# Substitutions in a nanobody against a RelE/ParE family toxin

The target is a RelE/ParE family toxin from a type II toxin-antitoxin system of Rhodobacterales. The binder is a 113-residue nanobody.

Target sequence: MAEWRLTAGSRADLRDIWAYSYDQWGEARASSYLSELEERFERLARLPFRDWGDIRPGLRSSRAERHVVFWQFDAEGVPAIAAILHERMNFLDHLKQRMGPTPE

Starting nanobody: DVQLVESGGGLVQPGGSLRLSCAASESISGIISLAWYRQGPGEQRELVAVIIRERITIYADSVKGRFTISRDNAKNMVYLLMSNLRPEDTAVYYCNRGRNGPWGQGTQVTVSS

Here is the predicted structure of the unmutated complex.
């Protein structure tokens, strides 16, 4: 059974995404959008990915709607979501601020 | 329309815990998001927690780390587990699927020594 988990950073990202979406579209659409993100989280191990190992060993990214999910397998083989960034962000700047070689 | 009925409130000392329940009149498995709100004396109703599907949870800063929202689609229930309660948590708590109502009677939580 596929599992996934959030980190403190990705929980904060989801809260920000929900708050922005709520302000722009209202609760129903904001909640629907996050539900679509969750559906992608359930499939991270099977989705195409880009390798970001030069930032942190094992770090990957996968597209989810208008966002990019940055994740890696933890010690138990579960996808741990480290960040969820809007597709138009400068990924390198944001990733370097949040991450080093060791997951949180 | 699904009806949502809150229960589980009461008087509790600071630092204590309560679990609020919200019973739905119909299946909630098709409802994308469910939320708890609260309204303190003389205050506006504020969002406390949202659960989206089964696993994404959003919390107000004032309750983060102390409250846990959950849902049991098989029992048509939404829960709010409240721990380390503070006097500021005193309010009527409401369960709802949208900010615009209809709102139920709510359940009173009073945190007082």

The site is mostly helical. It includes the target's hydrophobic L14, W18, L34 and F41, the small S31 and S35, and the acidic E27, E38, E39 and E42, along with W4 in an N-terminal loop. Numbering runs sequentially along each chain and follows no antibody scheme. All structures and outcomes here are computed, not measured.

## I52->S

The binder's I52, in CDR2, rests against the target's S31, L34 and S35. Compared with the starting design, I52->S is predicted to make a far poorer binder. The mutant cannot be placed on the target with confidence. Serine is small and polar, so it probably fails to cover the nonpolar surface of L34.

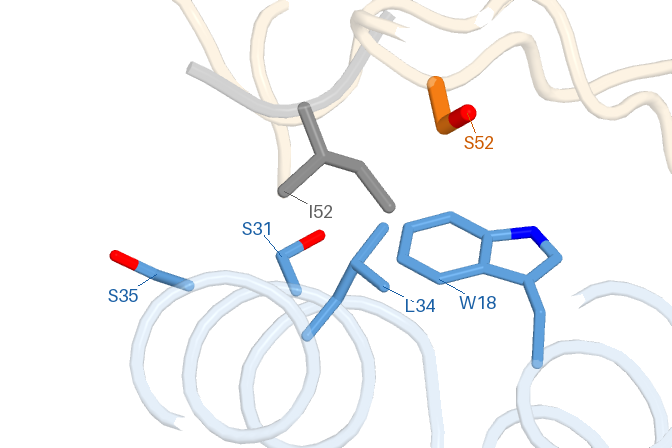
I52->S near the target's W18, S31, L34 and S35, with the old side chain gray, the new one orange and target residues blue. Throughout, dashed lines are the polar contacts of just the one model drawn; the text follows the consensus of the predictions, so the two can differ.

## E54->R and G98->N

The binder's E54 (CDR2) only grazes the target's E38, and its G98 (CDR3) hardly reaches the target's E27. For the double mutant, predicted affinity improves greatly, and it becomes the best design so far.

R54 forms a salt bridge with the target's E42 and a backbone hydrogen bond to E38. N98 lies against the target's E27 and A28 and hydrogen-bonds to S31. The binder's R55 also gains a backbone hydrogen bond to E38, while its R99 loses a bond to the target's Y22. Reversing a negative charge beside glutamates and adding a polar side chain could both help, and the credit cannot be divided.

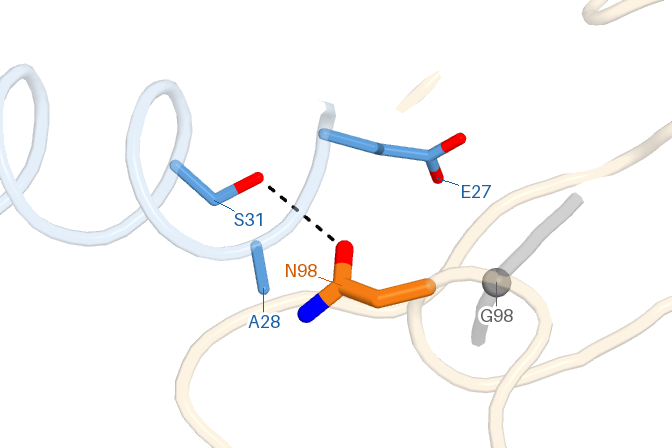
G98->N beside the target's E27, A28 and S31.

## R53->K and R55->Y

In CDR2, the binder's R53 forms salt bridges with the target's E39 and E42. Its R55 lies against the target's W4, hydrogen-bonds to that residue's backbone, and bonds to E38 through its own backbone. If both substitutions are made, binding is likely to be much poorer.

K53 touches only the target's S35, and Y55 keeps only the packing on W4. The lost salt bridges and hydrogen bonds may explain the drop, though neither substitution can be singled out.

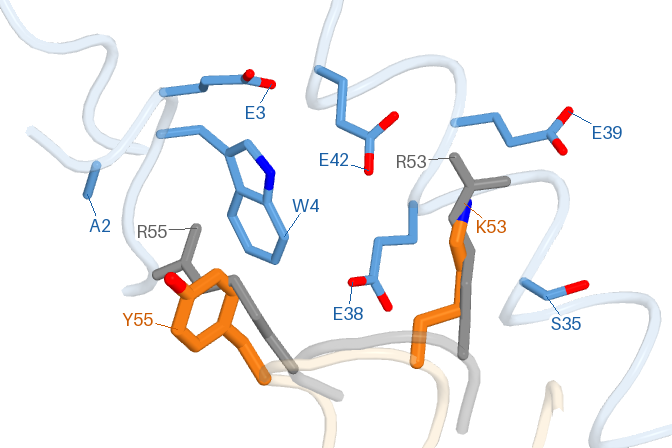
R53->K and R55->Y with the target's W4, S35, E38, E39 and E42.

## I56->K

The binder's I56, in CDR2, sits against the target's L14 and E38. The prediction suggests that I56->K leaves affinity far lower, and it yields no reliable complex. Although lysine could in principle pair with E38, pushing a charge toward L14 probably costs more than such a pair would return.

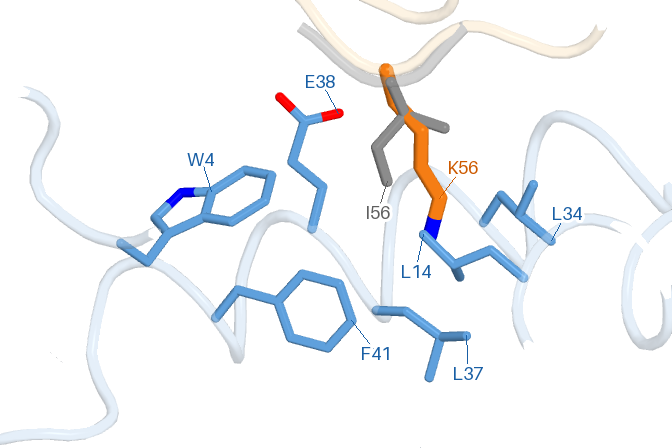
I56->K laid onto the earlier design's pose, near the target's W4, L14, L34, E38 and F41.

## R53->S

Here the binder's R53, which bridges to the target's E39 and E42, changes alone. The mutant is expected to bind much less tightly than the best design so far.

S53 touches the target's S35 and hydrogen-bonds to E38, but both salt bridges vanish. New hydrogen bonds appear elsewhere, while the binder's Y37 and L47 let go of the target's E27 and W18, respectively. A short, neutral side chain apparently cannot replace arginine's reach and charge.

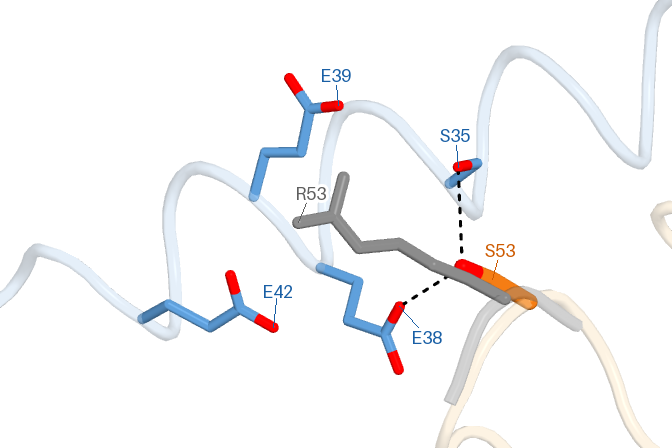
R53->S beside the target's S35, E38, E39 and E42.

## I58->F

The binder's I58, in CDR2, contacts the target's W18 and L34. With I58->F, predicted affinity is neither gained nor lost, and isoleucine stays.

F58 keeps both contacts and reaches the target's L14 and R15, but the binder's L47 loses touch with W18 and its N98 with E27. The ring seems to fit, with gains and losses roughly cancelling.

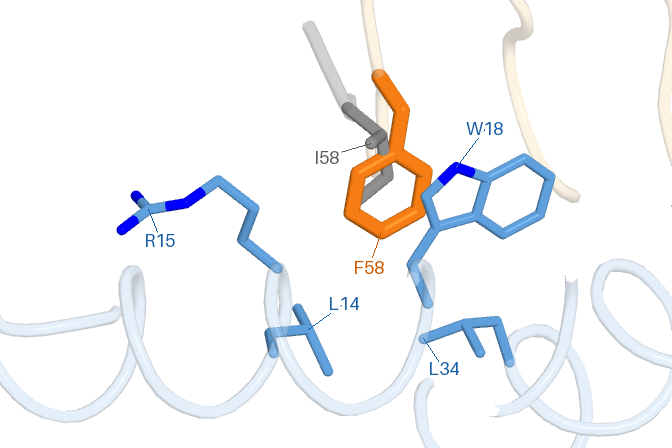
I58->F among the target's L14, R15, W18 and L34.

## N100->L

The binder's N100, in CDR3, has no lasting contact with the target. Against the best design so far, N100->L is predicted to leave binding essentially unchanged, and it is not kept.

L100 just brushes the target's A28, and the binder's R54 picks up a salt bridge with the target's E3. Leucine probably finds too little surface to bury at this edge.

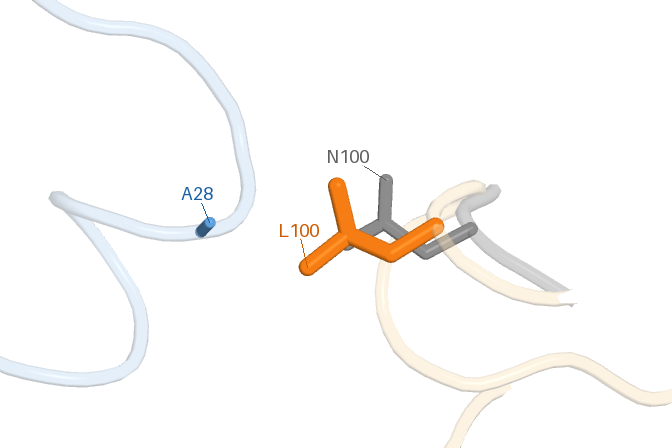
N100->L near the target's A28.

## R55->V

The binder's R55 packs against the target's W4 and hydrogen-bonds to both the W4 backbone and E38. For the valine mutant, computed affinity declines.

V55 retains the packing and its own backbone bond to E38, but the bond to the W4 backbone disappears. Valine's side chain cannot donate a hydrogen bond, which plausibly accounts for the decline.

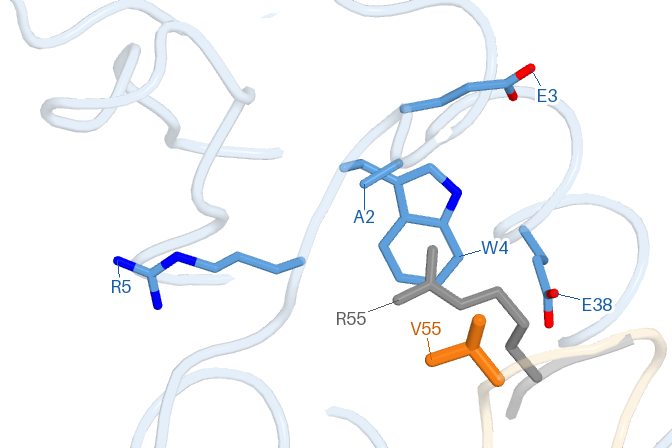
R55->V with the target's E3, W4 and E38.

## I52->V and R54->E

The binder's I52 now touches the target's W18 as well as S31, L34 and S35, and its R54 bonds to E38 and E42. If these substitutions are made together, binding is likely to be far poorer.

V52 no longer reaches W18. E54, the starting residue, loses both bonds, and the binder's R55 loses its backbone bond to E38. Reduced packing and a negative charge facing glutamates could each contribute.

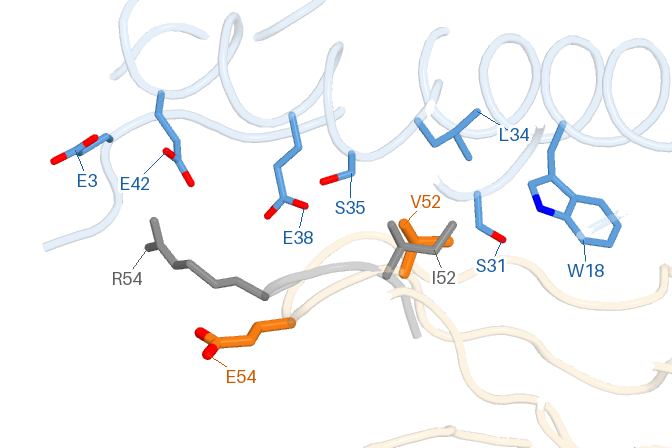
I52->V and R54->E with the target's W18, S31, L34, S35, E38 and E42.

## Y59->K

The binder's Y59, in CDR2, makes only glancing contact with the target's R15. It would seem that Y59->K leaves modelled affinity about where it was, so tyrosine remains.

K59 hydrogen-bonds to R15 through its backbone, and the binder's R54 gains a salt bridge with the target's E3. Neither brings a clear benefit, a reminder that extra contacts need not improve a design.

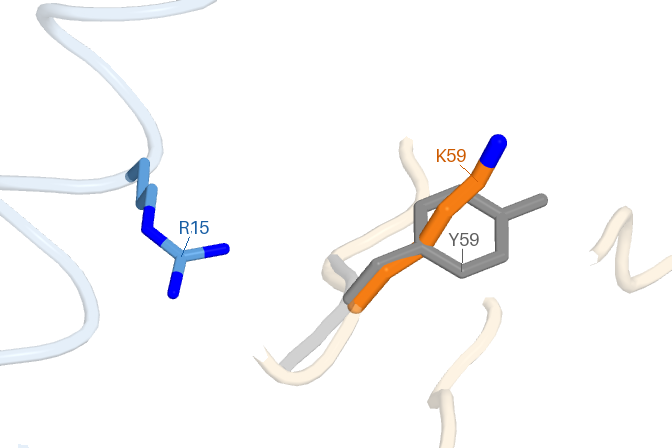
Y59->K beside the target's R15.

## I31->G

The binder's I31, in CDR1, makes no consistent contact with the target. The mutant is expected to bind more tightly and becomes the best design so far, carrying G31 forward with R54 and N98.

G31 itself scarcely meets the target's S35. However, the binder's L47, R53 and I56 gain packing against the target's E27, S35 and W4, respectively. The effect looks indirect: removing a bulky side chain may let the neighboring loops settle closer.

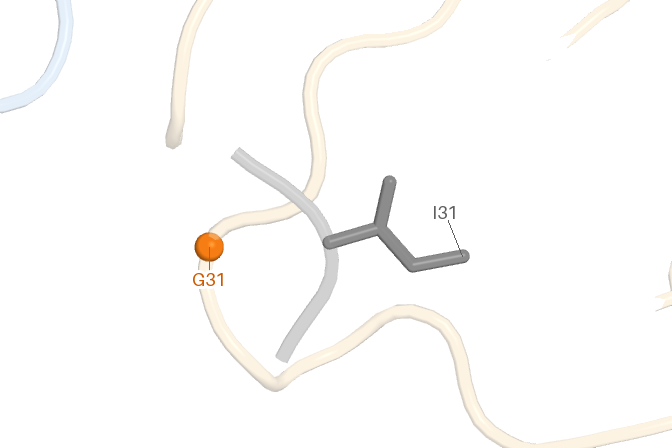
I31->G with the old binder laid onto the new pose, where no target residue is close enough to be drawn.

## I52->Y

The binder's I52 lies against the target's S31, L34 and S35. With I52->Y, a great deal of predicted affinity is lost, and no dependable binding position emerges. Tyrosine is probably too large for a spot so close to the helix. Since serine also fares badly, the position seems to need a close fit.

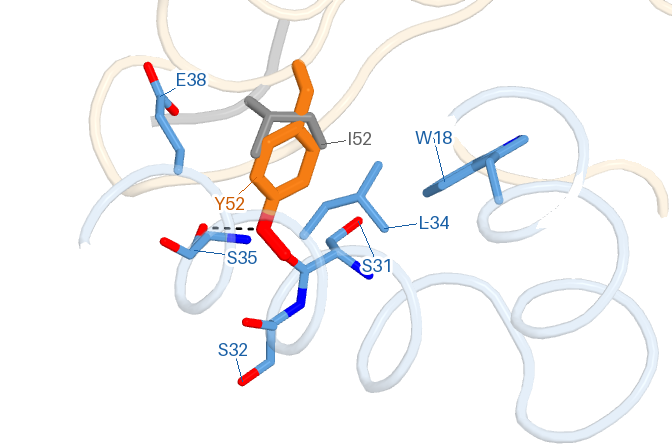
I52->Y among the target's W18, S31, L34, S35 and E38.

## R53->G and R54->H

The binder's R53 now runs along the target's S35, E38, E39 and E42, with a salt bridge to E42. Its R54 makes a backbone hydrogen bond to E38. Against the best design so far, this pair of substitutions is predicted to give a much poorer binder.

G53 barely reaches S35 and E38, while H54 keeps the backbone bond and touches the target's M1. Removing two positive charges from an acidic patch is the likely cause. This agrees with R53->S, but leaves histidine's own effect unknown.

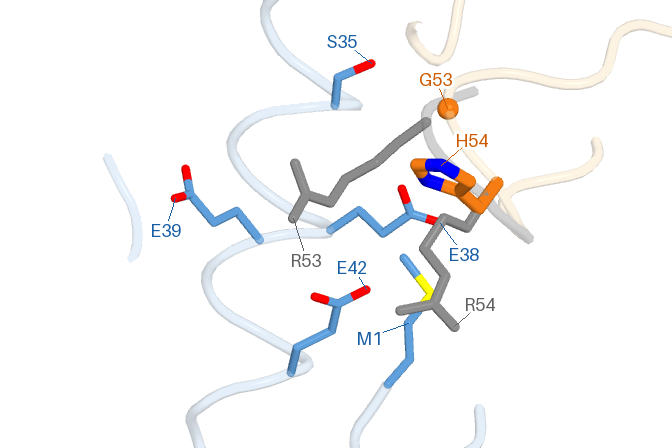
R53->G and R54->H with the target's M1, S35, E38, E39 and E42.

## R55->Y and I56->V

The binder's R55 holds the target's W4 and E38. Its I56 now nestles among the target's W4, L14, E38 and F41, with a backbone bond to E38. For this mutant, predicted affinity falls steeply.

The complex is too uncertain for contacts to be read. Tyrosine may forfeit the bond to the W4 backbone, and valine may underfill the hydrophobic space, but their effects cannot be separated.

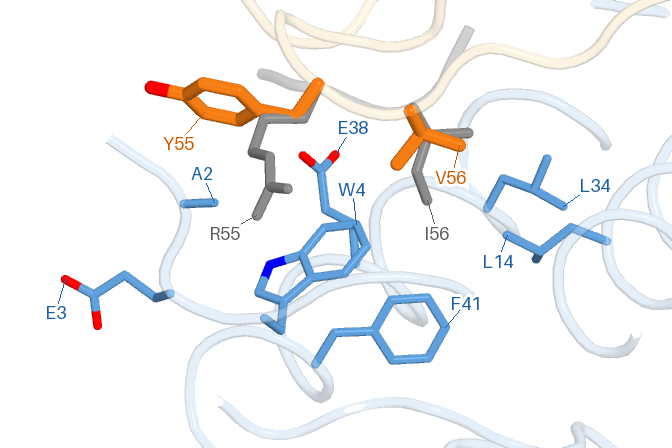
R55->Y and I56->V near the target's W4, L14, L34, E38 and F41.

## I58->L

The binder's I58 rests on the target's W18 and L34. If it becomes leucine, binding is likely to be much poorer.

L58 touches the target's L14, R15 and W18 but leaves L34. The binder's Y37 and L47 also lose packing on the target's E27, and its N98 loses the hydrogen bond to S31. The tolerated phenylalanine keeps the L34 contact, so a shape that reaches L34 may matter more than hydrophobicity alone.

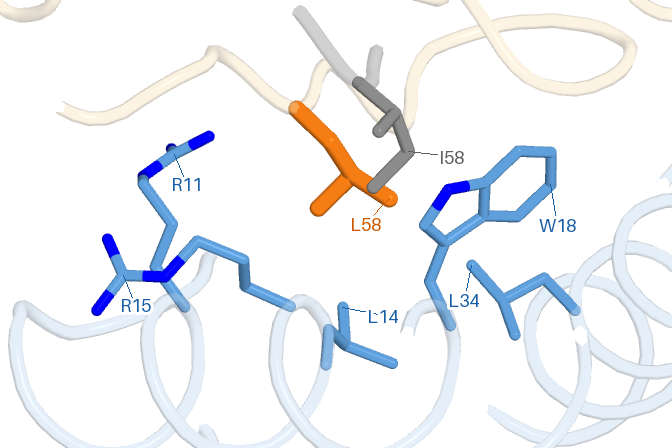
I58->L among the target's L14, R15, W18 and L34.

## I52->V

The binder's I52, packed against the target's S31, L34 and S35, now changes to valine with no accompanying substitution. The prediction suggests that this leaves affinity far lower.

V52 keeps L34 and S35 but loses S31. One methylene group seems to matter, supporting the idea of a close fit. Because valine alone is so costly, its earlier pairing with R54->E says little about position 54.

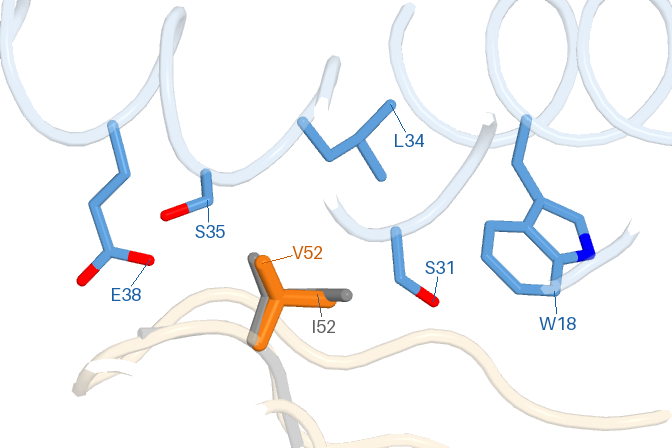
I52->V beside the target's W18, S31, L34 and S35.

## N98->W

The binder's N98 touches the target's A28 and hydrogen-bonds to S31. The tryptophan mutant is expected to bind far less tightly than the best design so far.

W98 lies against both residues without making the hydrogen bond, and the binder's R99 loses its salt bridge with the target's E27. The large ring apparently displaces polar interactions that its packing cannot replace.

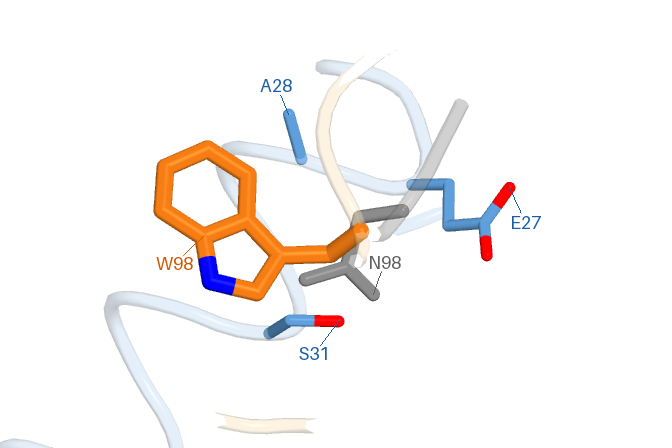
N98->W beside the target's E27, A28 and S31.

## R55->Y and R99->K

The binder's R55 engages the target's W4 and E38, while its R99, in CDR3, packs against the target's E27 and forms a salt bridge with it. As a result of these substitutions, much predicted affinity is lost, and the mutant has no trustworthy placement.

Every mutant containing Y55 fares badly, which makes tyrosine a suspect. It is never tested alone, however, so K99 may also contribute.

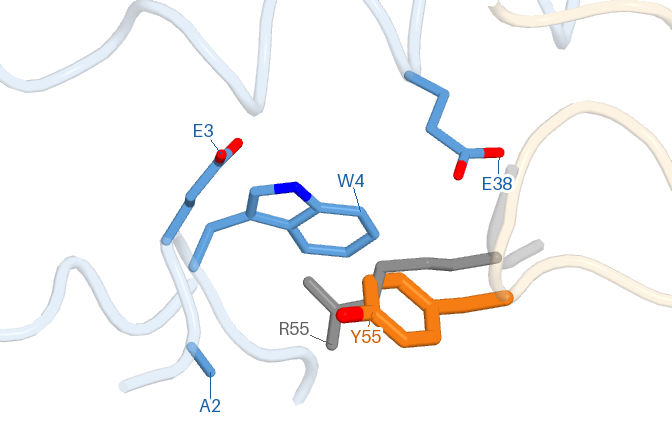
R55->Y near the target's A2, E3, W4 and E38.

## The resulting design

The best design overall carries I31->G, E54->R and G98->N. It is predicted to bind far better than the starting nanobody, with a confidently modelled interface.

Final nanobody: DVQLVESGGGLVQPGGSLRLSCAASESISGGISLAWYRQGPGEQRELVAVIIRRRITIYADSVKGRFTISRDNAKNMVYLLMSNLRPEDTAVYYCNRNRNGPWGQGTQVTVSS

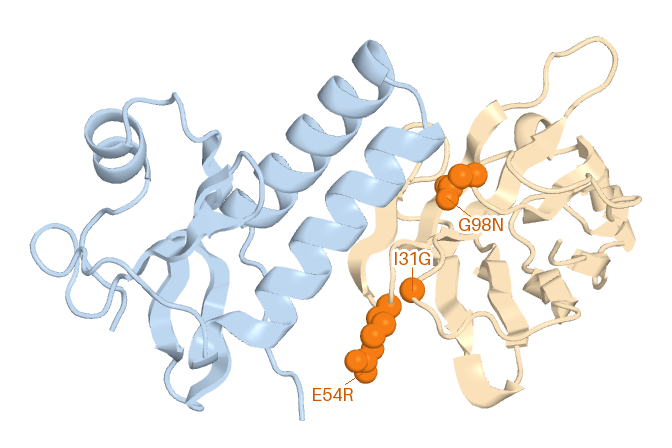
The whole final complex, with the target pale blue, the binder pale orange and side chains that differ from the start as orange spheres.

## What this target wants from a binder

The predictions favor a precisely shaped hydrophobic center in CDR2. The binder's I52 fits against the target's S31, L34 and S35, and its I56 among W4, L14 and F41. Binder position 58 should reach both W18 and L34, as isoleucine and phenylalanine do.

Around that center, they favor arginines: the binder's R53 for the target's acidic patch around E42, and R55 for the W4 backbone. R54 also suits this acidic region, though its benefit is seen only together with N98. In CDR3, the favored arrangement has the binder's N98 bonding to the target's S31 and R99 pairing with E27. Glycine is preferred to isoleucine at binder position 31, while the substitutions tried at 59 and 100 make little difference.

The predictions argue against shrinking or enlarging the binder's I52, putting lysine at 56 or leucine at 58, giving up R53 or R55, and placing a bulky ring at 98.